# Tuning a helical minibinder against human C11orf68

The target was the human UPF0696 protein C11orf68. Its site was mostly helical, with flanking loops, and mixed hydrophobic side chains with charged and polar ones. All structures and binding effects described here were inferred by computation, not observed.

Target sequence: EDGFTAEHLAAEAMAADMDPWLVFDARTTPATELDAWLAKYPPSQVTRYGDPGSPNSEPVGWIAVYGQGYSPNSGDVQGLQAAWEALQTSGRPITPGTLRQLAITHHVLSGKWLMHLAPGFKLDHAWAGIARAVVEGQLQVAKVSPRAKEGGRQVICVYTDDFTDRLGVLEADSAIRAAGIKCLLTYKPDVYTYLGIYRANRWHLCPTLYESRFQLGGSARGSRVLDRANNVELT

Starting binder, 97 residues: DPEEKEELIEKLIELIRRALERARRLAEEGRVDEAKWLLIKARIIAYIYAEMTGDPELVREVMREAVEILREIAEKTGDPKAEEALKLAEEKLKSVE

Binder helix 1 lay along the target from Phe4 to Asp19, helix 2 ran across the site, and helix 4 reached target Ala82. Below, target residues are labelled as such, and all others are the binder's. The parent is the best design at the time of each trial.

## Trial 1: Positions 43 and 92

Changing arginine 43 to methionine and lysine 92 to alanine strengthened predicted binding. On helix 2, Met43 gave up a salt bridge to target Glu85 and only grazed target Gln81. On helix 4, Ala92 still met target Ala82 and, along with Met63 and Val96, gained contact with target Glu85. The shorter side chain may have let helix 4 settle closer, although neither change was tested alone. Both were kept.

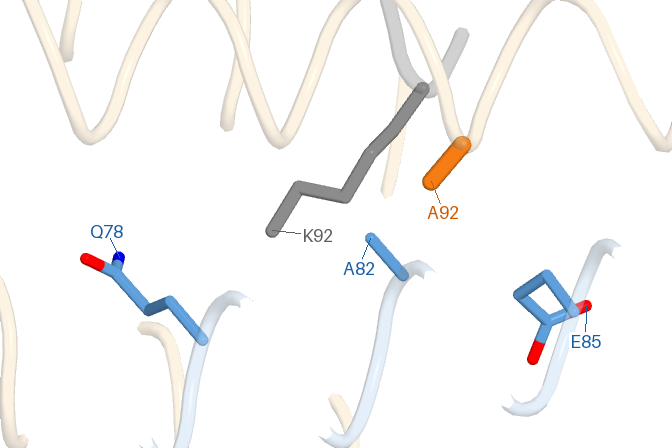
Lysine 92 to alanine near target Gln78, Ala82 and Glu85, with the old side chain gray, the new one orange and target residues blue. In every panel, a dashed line is a polar contact in that particular model; the text counts only contacts that most of the models share.

## Trial 2: Positions 43 and 92

With methionine 43 to arginine and alanine 92 to valine, predicted binding was weaker. Arg43 hydrogen-bonded to target Gln81, and Val92 touched the same target residues as alanine had, but Lys36 and Ile40 lost target Gln78. Branched valine may have been too bulky against the target helix. The parent stayed.

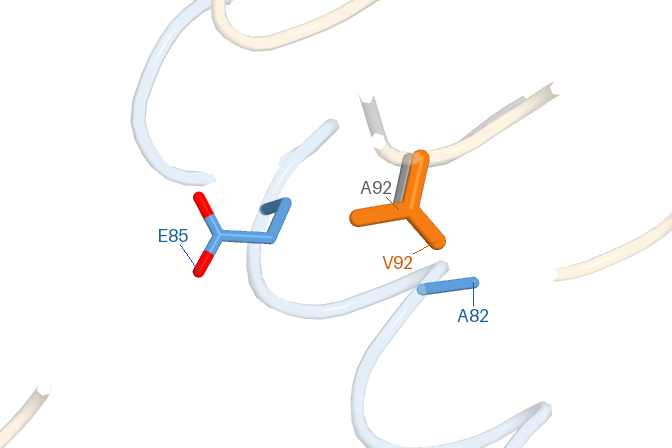
Alanine 92 to valine, beside target Ala82 and Glu85.

## Trial 3: Positions 44 and 52

Isoleucine 44 to glutamate and methionine 52 to lysine, both on helix 2, made the design less likely to bind, by the model. Ile44 had rested against target Met14 and Tyr194, whereas Glu44 kept only the tyrosine. Lys52 added a salt bridge to target Glu7 and a hydrogen bond to the backbone of target Ala200. The cost of placing a carboxylate among hydrophobic neighbors plausibly outweighed those gains. Neither change was kept.

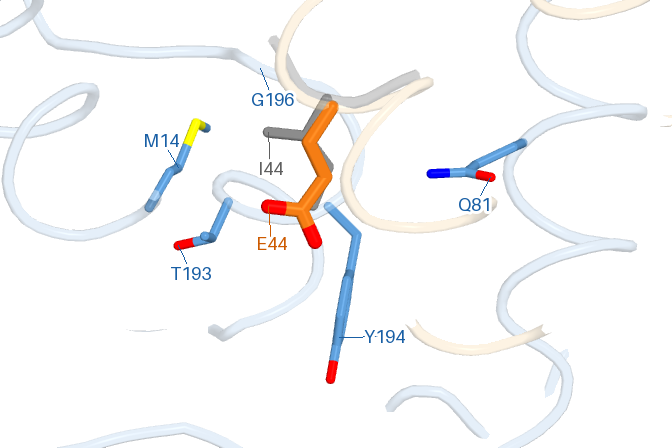
Isoleucine 44 to glutamate, among target residues including Met14 and Tyr194.

## Trial 4: Positions 39 and 43

Predicted binding became slightly stronger with leucine 39 to phenylalanine and methionine 43 to arginine. Arg43 lay against target Gln81, which methionine had only brushed, while position 39 on helix 2 had no lasting target contact in either form. Elsewhere, Arg18 and Arg22 gained target Met18, and Ala92 lost target Glu85. Arginine may have suited this polar patch better. This became the parent.

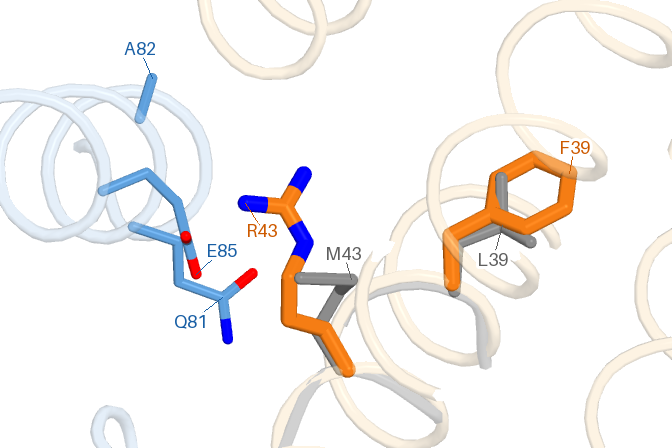
Methionine 43 to arginine and leucine 39 to phenylalanine, with target Gln81, Ala82 and Glu85.

## Trial 5: Positions 39 and 43

Phenylalanine 39 to leucine plus arginine 43 to leucine left predicted binding about the same. Leu43 took over the contact with target Gln81, and position 39 remained off the interface. This suggested that a positive charge at 43 was not essential. The parent was retained.

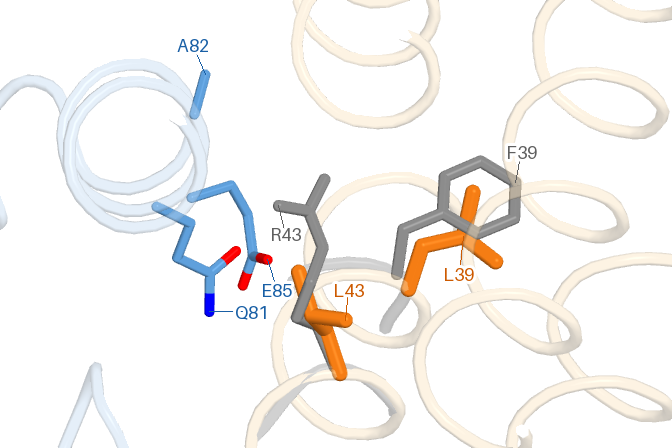
Arginine 43 to leucine and phenylalanine 39 to leucine, with target Gln81, Ala82 and Glu85.

## Trial 6: Positions 36 and 39

After lysine 36 to arginine and phenylalanine 39 to leucine, the design was slightly more likely to bind, by the model. Arg36 on helix 2 only skimmed target Gln78, as lysine had, and Leu39 made no stable contact. However, Arg43 recovered its salt bridge to target Glu85 and Glu51 met target Trp203, so any benefit may have been indirect. Both changes went forward.

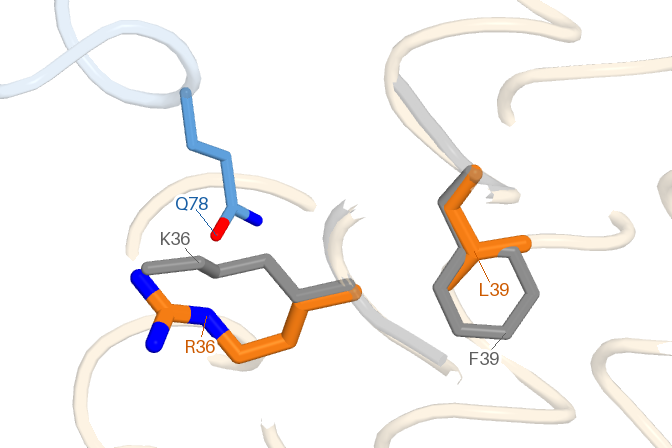
Lysine 36 to arginine and phenylalanine 39 to leucine, with target Gln78.

## Trial 7: Positions 43 and 47

Changing arginine 43 to tyrosine and tyrosine 47 to leucine made little difference to predicted binding. Tyr47 on helix 2 had touched target Gln81, Trp84, Glu85 and Leu195, but Leu47 reached only the last. Tyr43, a helical turn away, covered target Gln81 and hydrogen-bonded to target Glu85, as Tyr47 had done. The new ring may thus have compensated for the old. The parent stood.

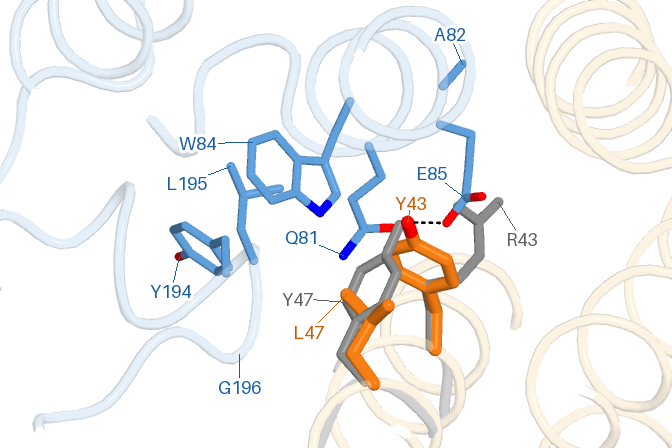
Tyrosine 47 to leucine and arginine 43 to tyrosine, with target residues including Gln81, Trp84, Glu85 and Leu195.

## Trial 8: Positions 32 and 36

Valine 32 to proline with arginine 36 to lysine gave slightly stronger predicted binding. Position 32 stayed clear of the target and position 36 still just grazed target Gln78, so the contacts did not explain the gain. Proline is often tolerated at the start of a helix, where this one sat. Both changes were adopted.

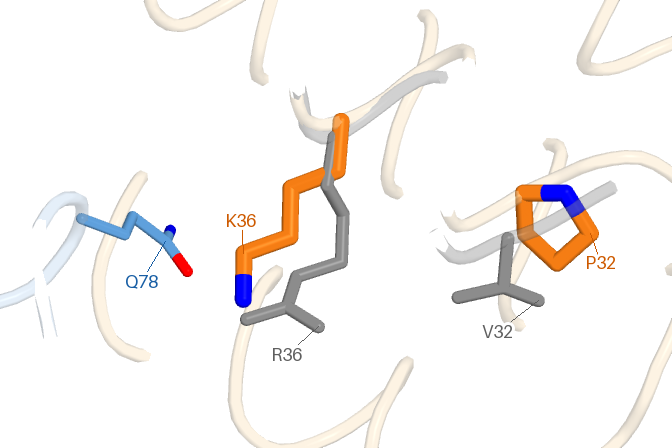
Arginine 36 to lysine and valine 32 to proline, with target Gln78.

## Trial 9: Positions 32 and 85

Predicted binding was probably weaker after proline 32 to valine and alanine 85 to arginine. On helix 4, Arg85 kept alanine's backbone hydrogen bond to target Gln78 and also leaned against that residue, while Val32 remained away from the target. The added contact brought no evident benefit, perhaps because confining a long, flexible side chain has a cost. The parent stayed.

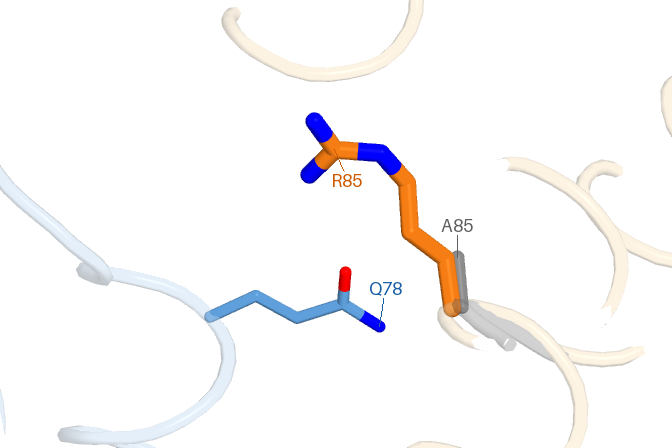
Alanine 85 to arginine, beside target Gln78.

## Trial 10: Positions 32 and 60

Proline 32 to valine and arginine 60 to glutamate left the design about as likely to bind, by the model. Neither position held a target contact before or after, which may be why reversing a charge on helix 3 mattered so little. Neither change was kept.

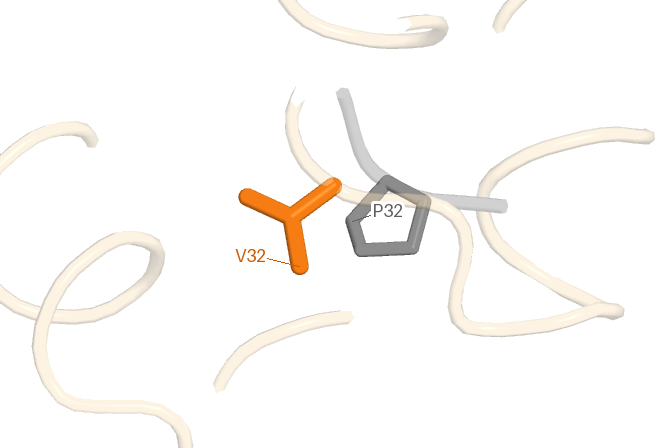
Proline 32 to valine, with no target residue close enough to draw.

## Trial 11: Positions 32 and 66

Pairing proline 32 to valine with alanine 66 to serine left predicted binding essentially level. Position 66 on helix 3, like 32, was off the interface in both forms. Elsewhere, Arg18 gained a salt bridge to target Asp19, while Glu4 gained and Met52 lost contact with target Phe4. The parent remained.

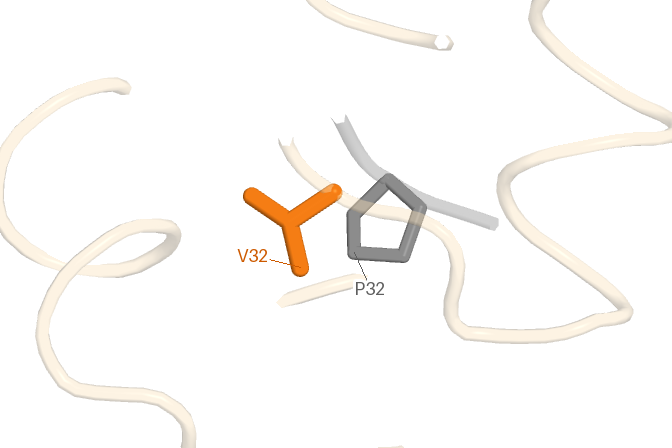
Proline 32 to valine, with no target residue in drawing range.

## Trial 12: Positions 32 and 92

With proline 32 to valine and alanine 92 to arginine, predicted binding was far weaker. Arg92 kept target Ala82 and extended to target Gln78, which lost its hydrogen bond with the Ala85 backbone and its contact with Leu88. Since Val32 had been tolerated in trials 10 and 11, the likelier cause was arginine's bulk disturbing the seating of helix 4. Both changes were dropped.

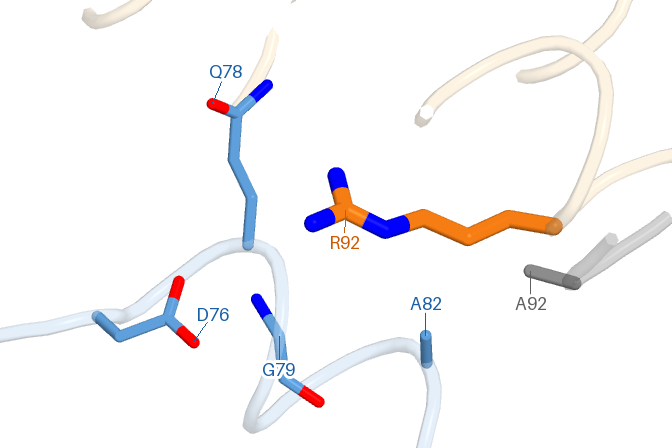
Alanine 92 to arginine, with target Asp76, Gln78, Gly79 and Ala82.

## Trial 13: Positions 27 and 31

Alanine 27 to isoleucine and arginine 31 to aspartate had no clear effect on predicted binding. These positions, in helix 1 and the following loop, made no lasting target contact with either side chain. Glu4 gained a hydrogen bond to target His8, and Leu88 lost target Gln78. The parent was unchanged.

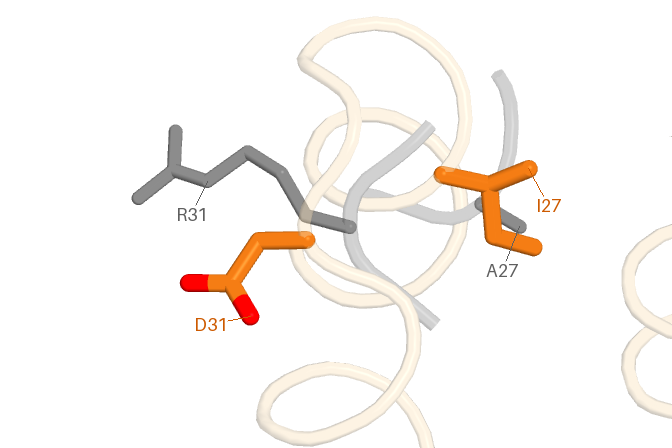
Alanine 27 to isoleucine and arginine 31 to aspartate, with no target residue near enough to show.

## Trial 14: Positions 32 and 63

Changing proline 32 to valine and methionine 63 to isoleucine made the design slightly more likely to bind, by the model. Ile63 on helix 3 touched target Glu85, as methionine had, and Val32 stayed off the interface. Leu88 gained target Gly79, Ser95 gained target Glu85, and Arg18 formed a salt bridge with target Asp19. The stiffer isoleucine may have helped position neighboring helix 4, though its effect was not isolated. This became the parent.

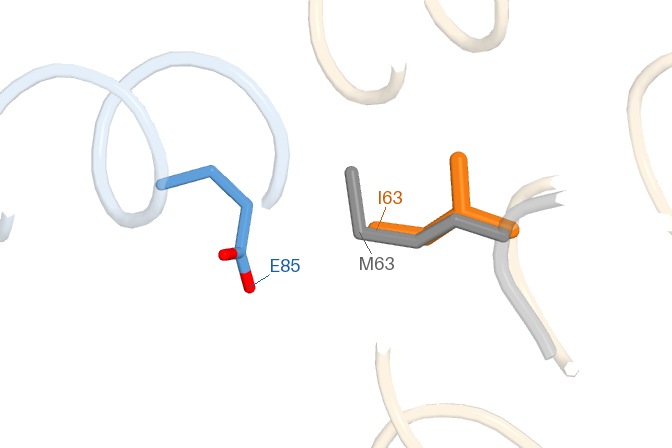
Methionine 63 to isoleucine, beside target Glu85.

## Trial 15: Position 52

On its own, methionine 52 to isoleucine left predicted binding about the same. Both side chains lay against target Phe4 and Glu7, suggesting that this end of helix 2 accepted either hydrophobic shape. Met52 was retained.

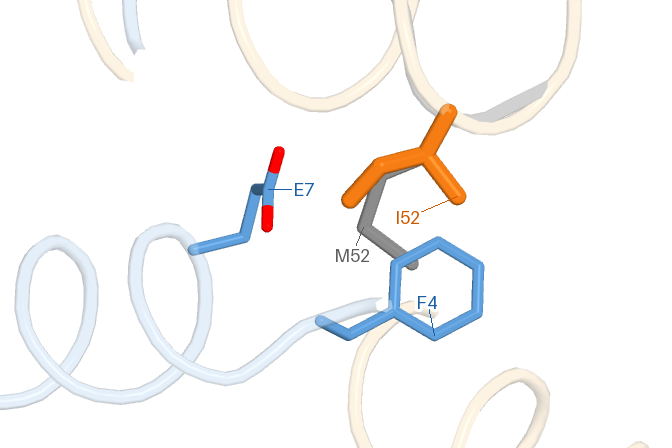
Methionine 52 to isoleucine, with target Phe4 and Glu7.

## Trial 16: Positions 63 and 67

Predicted binding hardly moved with isoleucine 63 to methionine and valine 67 to isoleucine, both on helix 3. Met63 preserved the contact with target Glu85, and position 67 had no stable target partner either way. Gains and losses elsewhere may have cancelled, as when Glu51 traded target Trp203 for target Asn201. The parent stood.

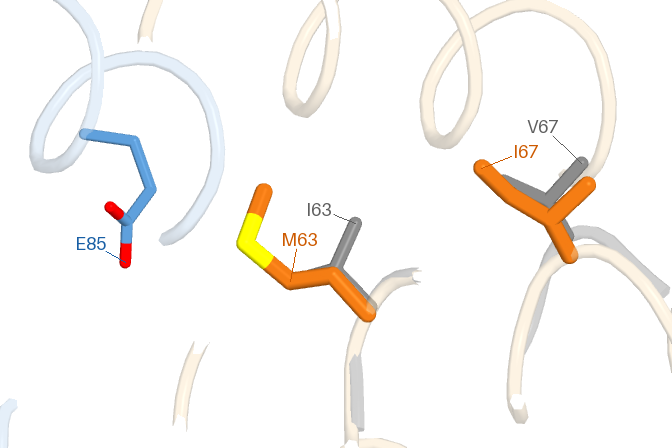
Isoleucine 63 to methionine and valine 67 to isoleucine, with target Glu85.

## Trial 17: Positions 63 and 92

Isoleucine 63 to methionine with alanine 92 to leucine made the design far less likely to bind, by the model. Leu92 touched target Glu85 as well as target Ala82, but Arg43 lost its salt bridge to that glutamate and Ile40 its backbone hydrogen bond to target Gln81. Met63 kept its contact and had been tolerated before, so crowding by leucine was the likelier cause. Neither change was kept.

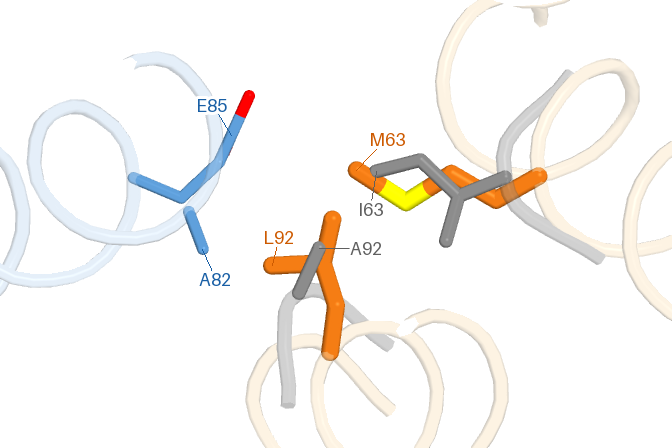
Alanine 92 to leucine and isoleucine 63 to methionine, with target Ala82 and Glu85.

## The resulting design

The best design came from trial 14, with far stronger predicted binding than the start and a confidently modelled interface. After reversions, only lysine 92 to alanine and methionine 63 to isoleucine remained.

Final sequence: DPEEKEELIEKLIELIRRALERARRLAEEGRVDEAKWLLIKARIIAYIYAEMTGDPELVREVIREAVEILREIAEKTGDPKAEEALKLAEEALKSVE

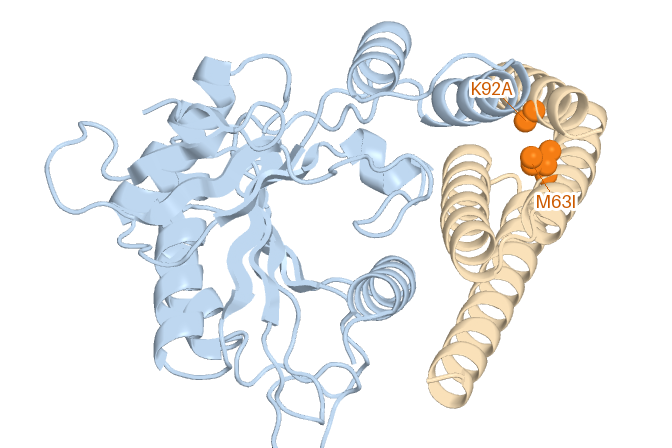
The final complex, with the target pale blue, the binder pale orange and side chains that differ from the start as orange spheres.

## What this target wants from a binder

The predictions most clearly favored a small residue at 92, opposite target Ala82. Designs with lysine, valine, arginine or leucine there all fared worse than those with alanine. Each comparison included another change, but the pattern pointed to size more than charge.

Helix 2 carried much of the modelled interface. Trp37, Ile40, Ile44 and Ile45 covered hydrophobic target Met14, Val77 and Tyr194, while Lys41, Arg43 and Glu51 paired with target Asp17, Glu85 and Arg202, respectively. Helix 1 added nonpolar contacts through Leu8 and Leu15. Of these positions, only 43 and 44 were varied.

The predictions favored keeping 44 hydrophobic and leaned slightly toward isoleucine at 63. They accepted arginine or leucine at 43, methionine or isoleucine at 52, and a tyrosine reaching target Glu85 from either 47 or 43. They argued against Glu44 combined with Lys52, tentatively against arginine at 85, and above all against bulk at 92.